# Mutating a minibinder against a Shewanella DUF3293 protein

This site posed a problem of mixed chemistry. On the target, a DUF3293 domain-containing protein from an unclassified Shewanella, acidic and basic side chains lay beside hydrophobic ones and stretches of exposed backbone. A 65-residue minibinder had to cover the greasy parts without leaving polar groups buried and unpaired. All structures and binding outcomes here were computed, not measured.

Target sequence: MTQITIELWRAYQSSVFLLTQALTPSIDFAIITAANPLGVPHLPGQNRLYDRQLQQDIDELRVPYRRILGASPDLSHVEASWAVILPLAEALDLGRRWQQLAIYYVSGNRLGLFSCSDANSRLDLGAFSERVTLVNELPSYS

Starting binder: MEIKEMKKLYKKGKYASKEEREDFYDFLKEIGEIDDNGELGKLLEWDDEFFKEYKKFLKKKRKKR

Structure prediction before any mutation:
């Protein structure tokens, strides 16, 4: 079982998000990526393949979803992700299926960070809306 | 199901069944909230009126059977 390093856990806590249109604060959703399984950097082409495959899995669940980017605060690191209207337990299962160490979950505009391997490892990161930047076009993430 | 309760559950992603997920997905596509790429585009307010329209959609879908 892969443990999240202290450095990576801290990096996850500082994430910001890019969207082209706001999400309403009353809707609960997960933010999940397929990039860099187990926190191991992969080539951009491989991560794009994983991203499309994750999208296919989400589409088969027949839940609403939208593109969102997770990013470092300075935008030096940008990662393709999906905002998915899905219960927390199912979102954690999906994160584990895609070998992700953690996912985000937004409930009532509260942003949570959740370990995929230990559901009791969770952290409240405050208001999701304060971490969102609305952009006209999403930047390149490859 | 009452609209108040439906509103509470659907906003939390707590659809009761796979069939309900499919129905709601089809509704979102019909009203243009899901675009041709399968993604949520413009998001309407999911209020009482929204779910009244969803119930009408379900009624219409049952008649086609």

## R21Y

With R21Y, predicted binding dropped sharply. In the binder's second helix, R21 had rested against target R62 and V63 and formed a salt bridge with E90. Tyrosine offered no positive charge, and the variant could not be placed confidently on the target. The starting sequence remained the working design.

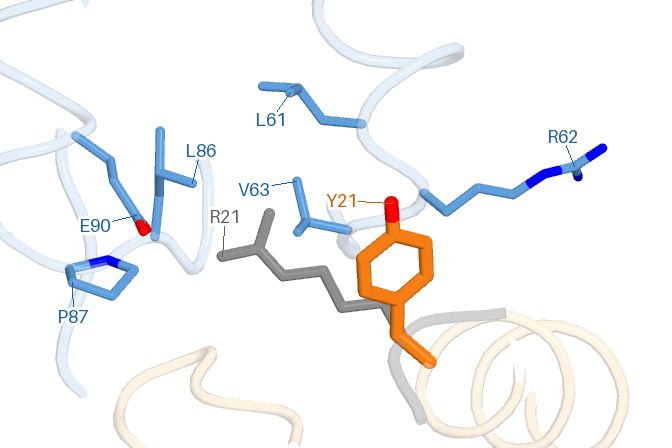
R21Y near target R62, V63 and E90, with the old side chain gray, the new one orange and target residues blue. In every panel, a dashed line is a polar contact in that particular model; the text goes by what most predictions agree on, which may be fewer bonds.

## Y10H

Predicted binding for Y10H seemed level with the working design. Both side chains, in the first helix, only grazed target I85, so there was probably little to lose. Binder Y25 picked up contact with target V63, but the mutation was not kept.

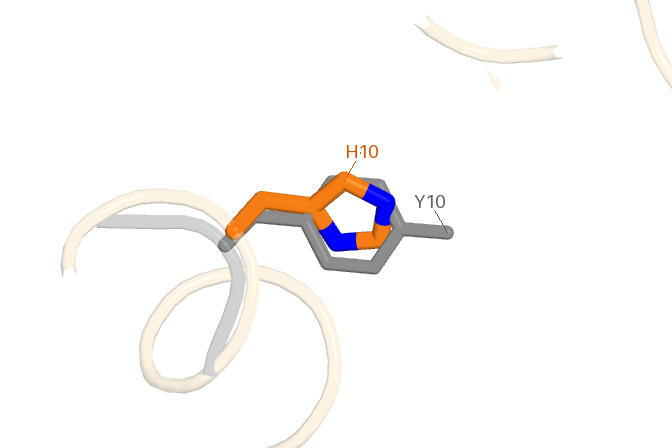
Y10H, with no target residue close enough to be drawn.

## L28F

L28F underperformed the working design in the prediction. Leucine in the second helix had packed against target P64, whereas phenylalanine hardly reached it. Binder Y15 and W46 now met that proline, suggesting that the larger ring rearranged the local packing. Leucine stayed.

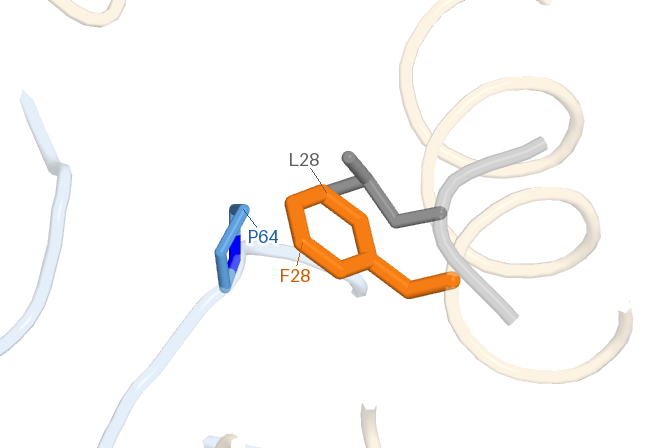
L28F beside target P64.

## L43M

L43M was a predicted improvement. This residue in the binder's long loop went from touching target T24 alone to covering L23 as well, plausibly because methionine is longer and more flexible. Binder W46 also reached T24, while K11 lost its hydrogen bond to target S26. The variant became the working design.

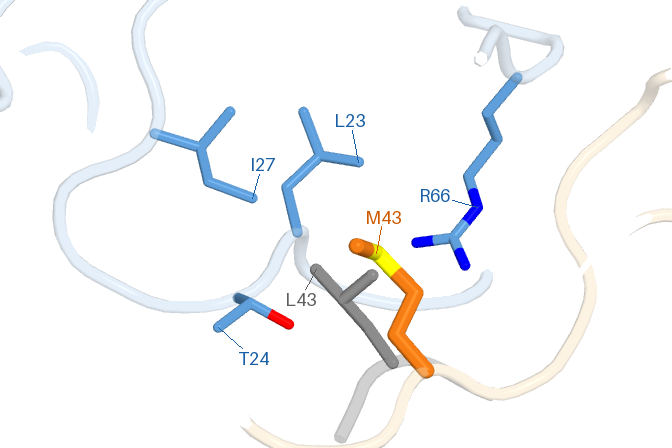
L43M among target L23, T24, I27 and R66.

## K11T

Predicted binding stayed level with K11T. Threonine, in the first helix, gave up packing against target S26 but kept the I27 contact and the backbone pairing with D28, which needs no particular side chain. The binder's long loop gained backbone hydrogen bonds to target Q21, Y65 and R66 without net benefit. Lysine was retained.

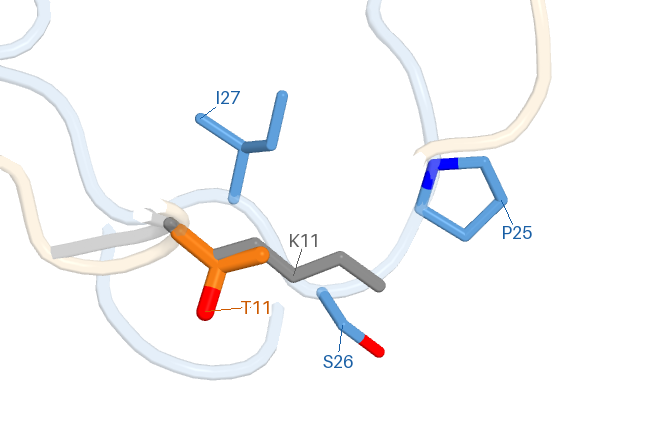
K11T beside target P25, S26 and I27.

## Y25F

Y25F seemed to bind more strongly than the working design in the model. Removing the hydroxyl from this second-helix residue cost a hydrogen bond to target D59, but the ring still lay against R62, and binder N37 now touched D59. The ring was presumably the useful part, since a hydrogen bond gains little if its partners must shed water to form it. F25 was carried forward.

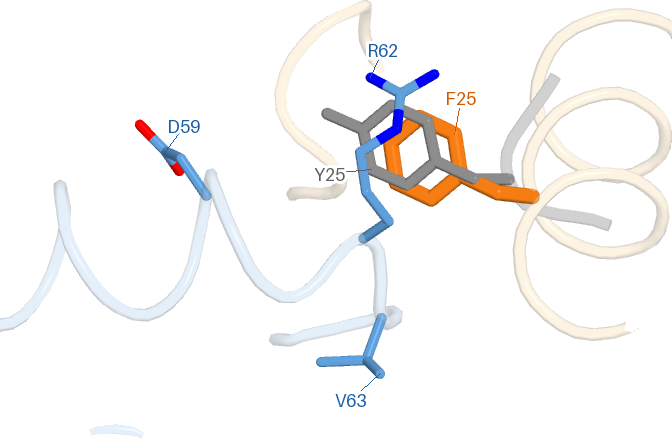
Y25F near target D59, R62 and V63.

## E45T

E45T paralleled the working design in predicted binding. The shorter loop residue kept only a glancing contact with target T24, and binder K11 lost a hydrogen bond to the backbone of target P25. Neither loss appeared costly, and the design was left as it was.

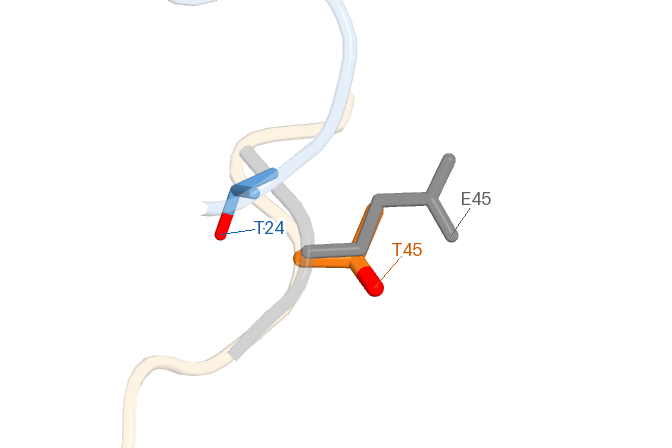
E45T beside target T24.

## M43I

M43I was a predicted impairment. Isoleucine held target L23 but lost T24, and binder L44 no longer hydrogen-bonded to that threonine. Binder K11 and K12 also lost contacts with target P25 and D28. A shorter, branched side chain probably could not span the same surface, so methionine stayed.

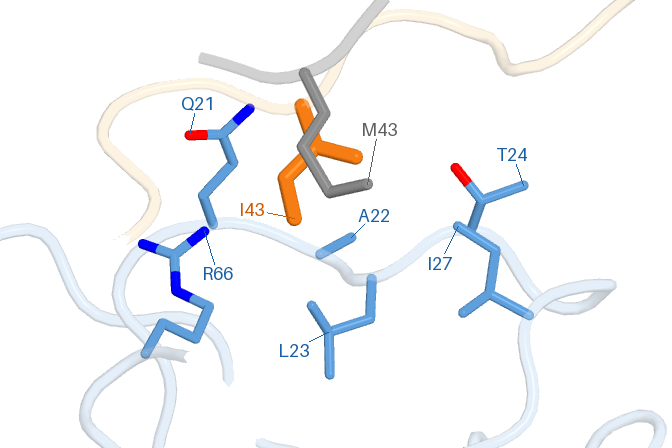
M43I among target L23, T24, I27 and R66.

## F25Y/E39H/L40F/L44H

Predicted binding fell steeply with F25Y/E39H/L40F/L44H. Several contacts nevertheless looked richer: Y25 added target V63, H39 hydrogen-bonded to Q55 and Y65, and F40 added L23 and I85. Against that, H44 lost the backbone hydrogen bond to target T24, and binder R21 lost its bond to the backbone of target L61. Restoring tyrosine undid an earlier gain, but no single mutation could be blamed for so large a fall. None was kept.

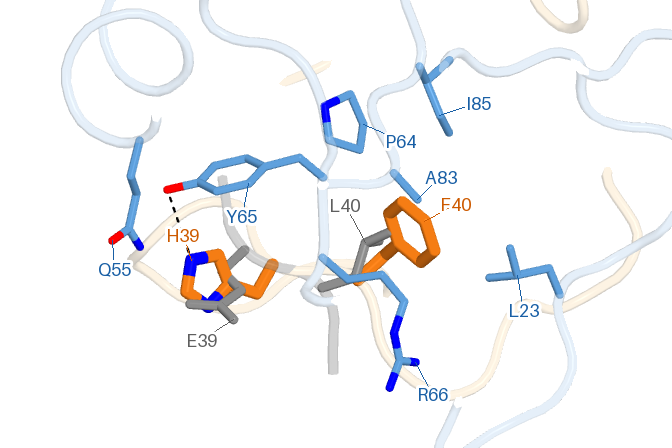
L40F and E39H near target L23, Q55, P64, Y65, R66 and I85.

## G38S

Modelled binding for G38S seemed far weaker than for the working design. The loop glycine had paired its backbone with that of target Y65, whereas serine merely leaned against the residue. The binder also lost N37's contact with target D59 and D26's salt bridge to target R62. Glycine allows backbone angles that other residues resist, and the loop may have needed that freedom. It was retained.

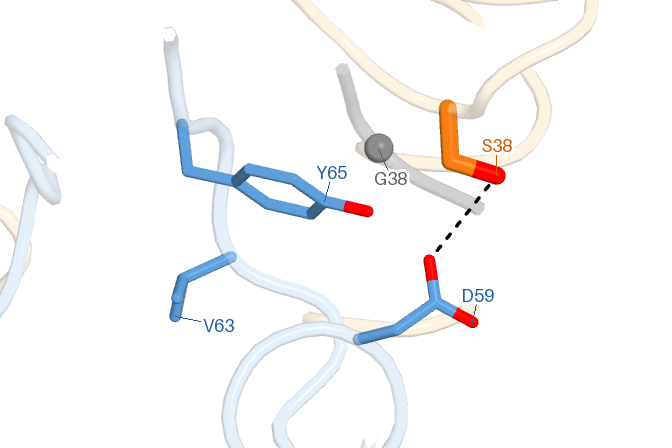
G38S near target D59, V63 and Y65.

## L44V

L44V underperformed the working design in the calculation. Its backbone hydrogen bond to target T24 survived, and the loop gained bonds to Y65 and R67, while more distant contacts with D28, D59 and R62 were lost. Nothing at the mutated position explained the decline, and valine was not adopted.

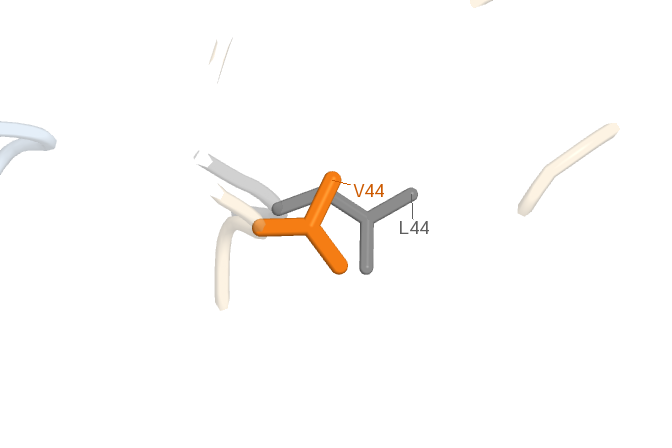
L44V, with no target residue near enough to be drawn.

## R21P

R21P was a large predicted impairment. Proline could supply neither arginine's salt bridge to target E90 nor its hydrogen bond to the L61 backbone, and it may also have disturbed the helix. No reliable bound arrangement emerged, so arginine stayed.

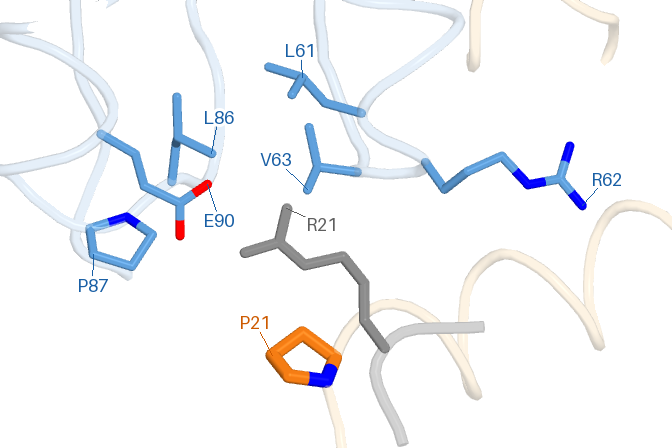
R21P, laid onto the earlier design's pose, near target L61, R62, V63 and E90.

## R21D

Predicted binding also dropped heavily with R21D, again leaving the complex uncertain. Aspartate would have put a negative charge near target E90. Since tyrosine and proline fared badly too, the likelier common cause was loss of the long, positive side chain. The working design was unchanged.

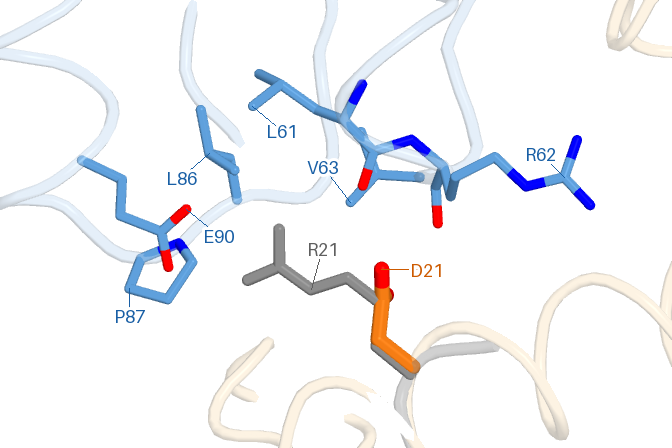
R21D, superimposed on the earlier design's pose, near target L61, R62, V63 and E90.

## K12H

K12H seemed weaker than the working design in predicted binding. In the loop after the first helix, histidine kept the contact with target D28 and added a hydrogen bond to it, while binder E45 lost target T24. A mostly neutral histidine may have suited the aspartate less well than lysine, which was kept.

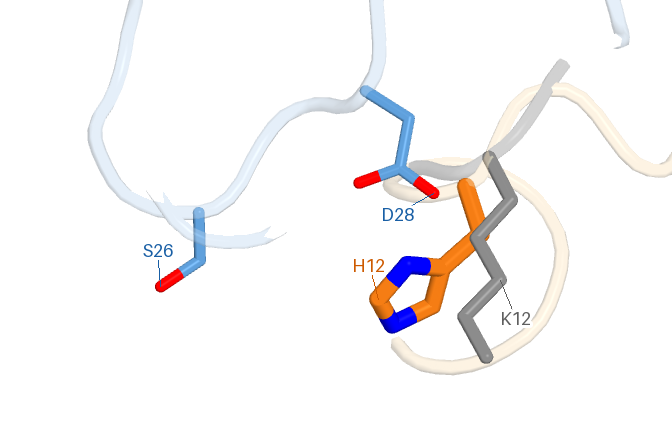
K12H beside target S26 and D28.

## M43V

M43V underperformed the working design in the model. Valine only brushed target L23, T24 and R66, and binder E45 and W46 lost their packing against target T24 and I85. As with leucine and isoleucine, insufficient reach was a plausible cause. Methionine remained.

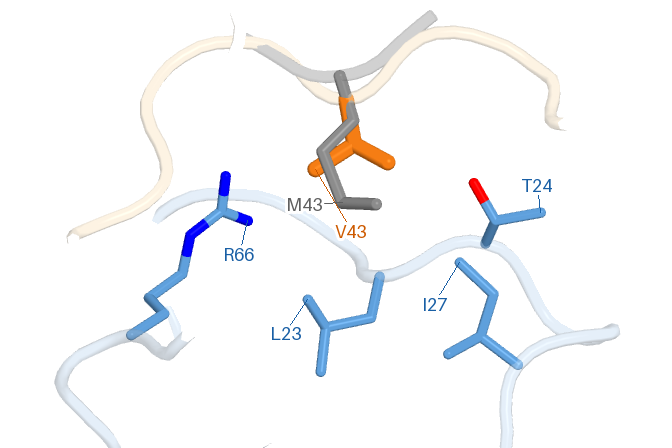
M43V among target L23, T24, I27 and R66.

## Y15K/N37H/K42P/L44R

Y15K/N37H/K42P/L44R was a predicted improvement. H37 added a hydrogen bond to target D59, and K15, replacing a tyrosine with no steady contact, came just within reach of P87 and E90. P42 remained peripheral, though proline may have stiffened the loop, and R44 lost the backbone bond to target T24. Elsewhere, binder K12 gained a salt bridge to target D28 and a hydrogen bond to the S26 backbone, while binder R21 lost target L61 and R62. The credit could not be divided among the mutations, and all four entered the working design.

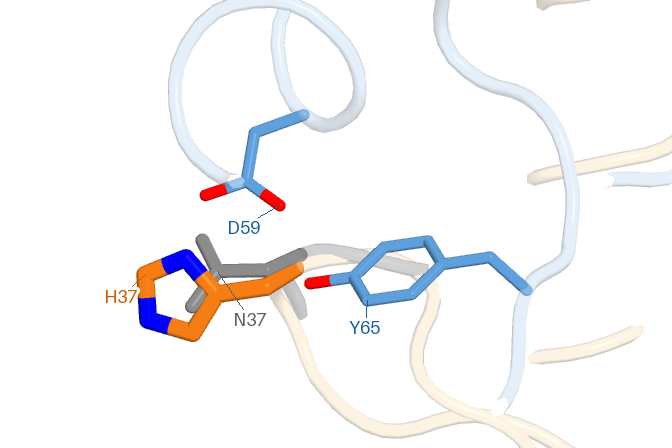
N37H near target D59 and Y65.

## L28V

Predicted binding stayed level with L28V. Valine made no steady contact with the target, but binder I34 now packed against target P64, perhaps compensating. Alongside L28F, this suggested that the position tolerated shrinking better than added bulk. Leucine was retained.

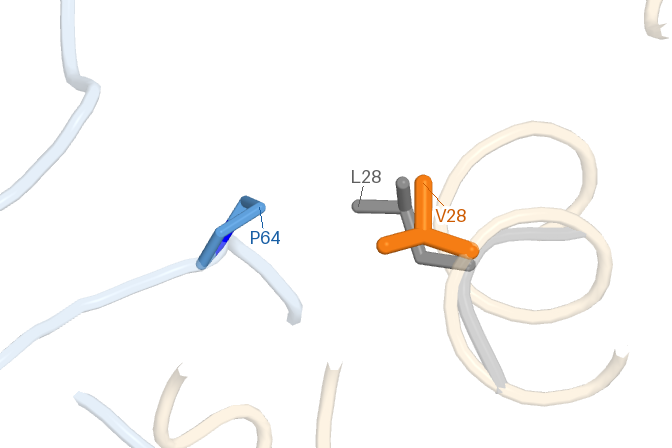
L28V near target P64.

## The resulting design

The best design carried Y15K/Y25F/N37H/K42P/L43M/L44R. It was predicted to bind far better than the starting binder, with a confidently modelled interface.

Final binder: MEIKEMKKLYKKGKKASKEEREDFFDFLKEIGEIDDHGELGPMREWDDEFFKEYKKFLKKKRKKR

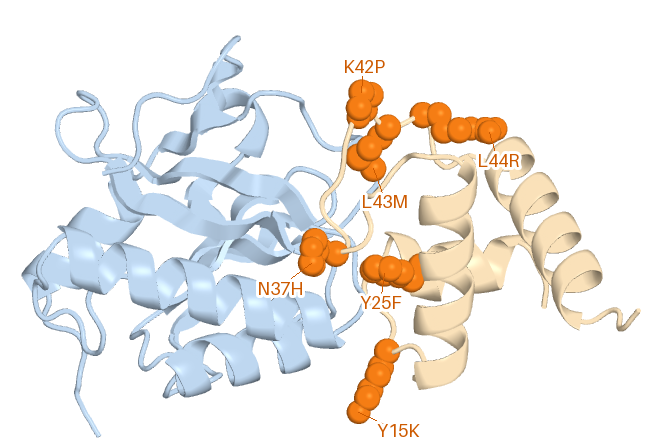
The final complex, with the target pale blue, the binder pale orange and side chains that differ from the start as orange spheres.

## What this target wants

The predictions favored a long, positive side chain at binder position 21, paired with target E90, and a compact glycine at 38, whose backbone joined that of binder L40 in pairing with target Y65. They preferred methionine at 43 against target L23, phenylalanine at 25 against R62, and lysine at 12 against D28. Histidine at 37 suited target D59, though it was never tested alone.

The modelled interface also included binder K11's backbone pairing with target D28, E22's salt bridge to R62, and W46's packing against I27 and I85. The last two were never mutated. Positions 10, 11 and 45 each tolerated the one substitution tried.

The calculations argued against replacing R21 or G38, putting branched residues at 43 or valine at 44, and enlarging the aliphatic residue at 28 to phenylalanine. Extra contacts alone were a poor guide, since several variants gained them while predicted binding fell.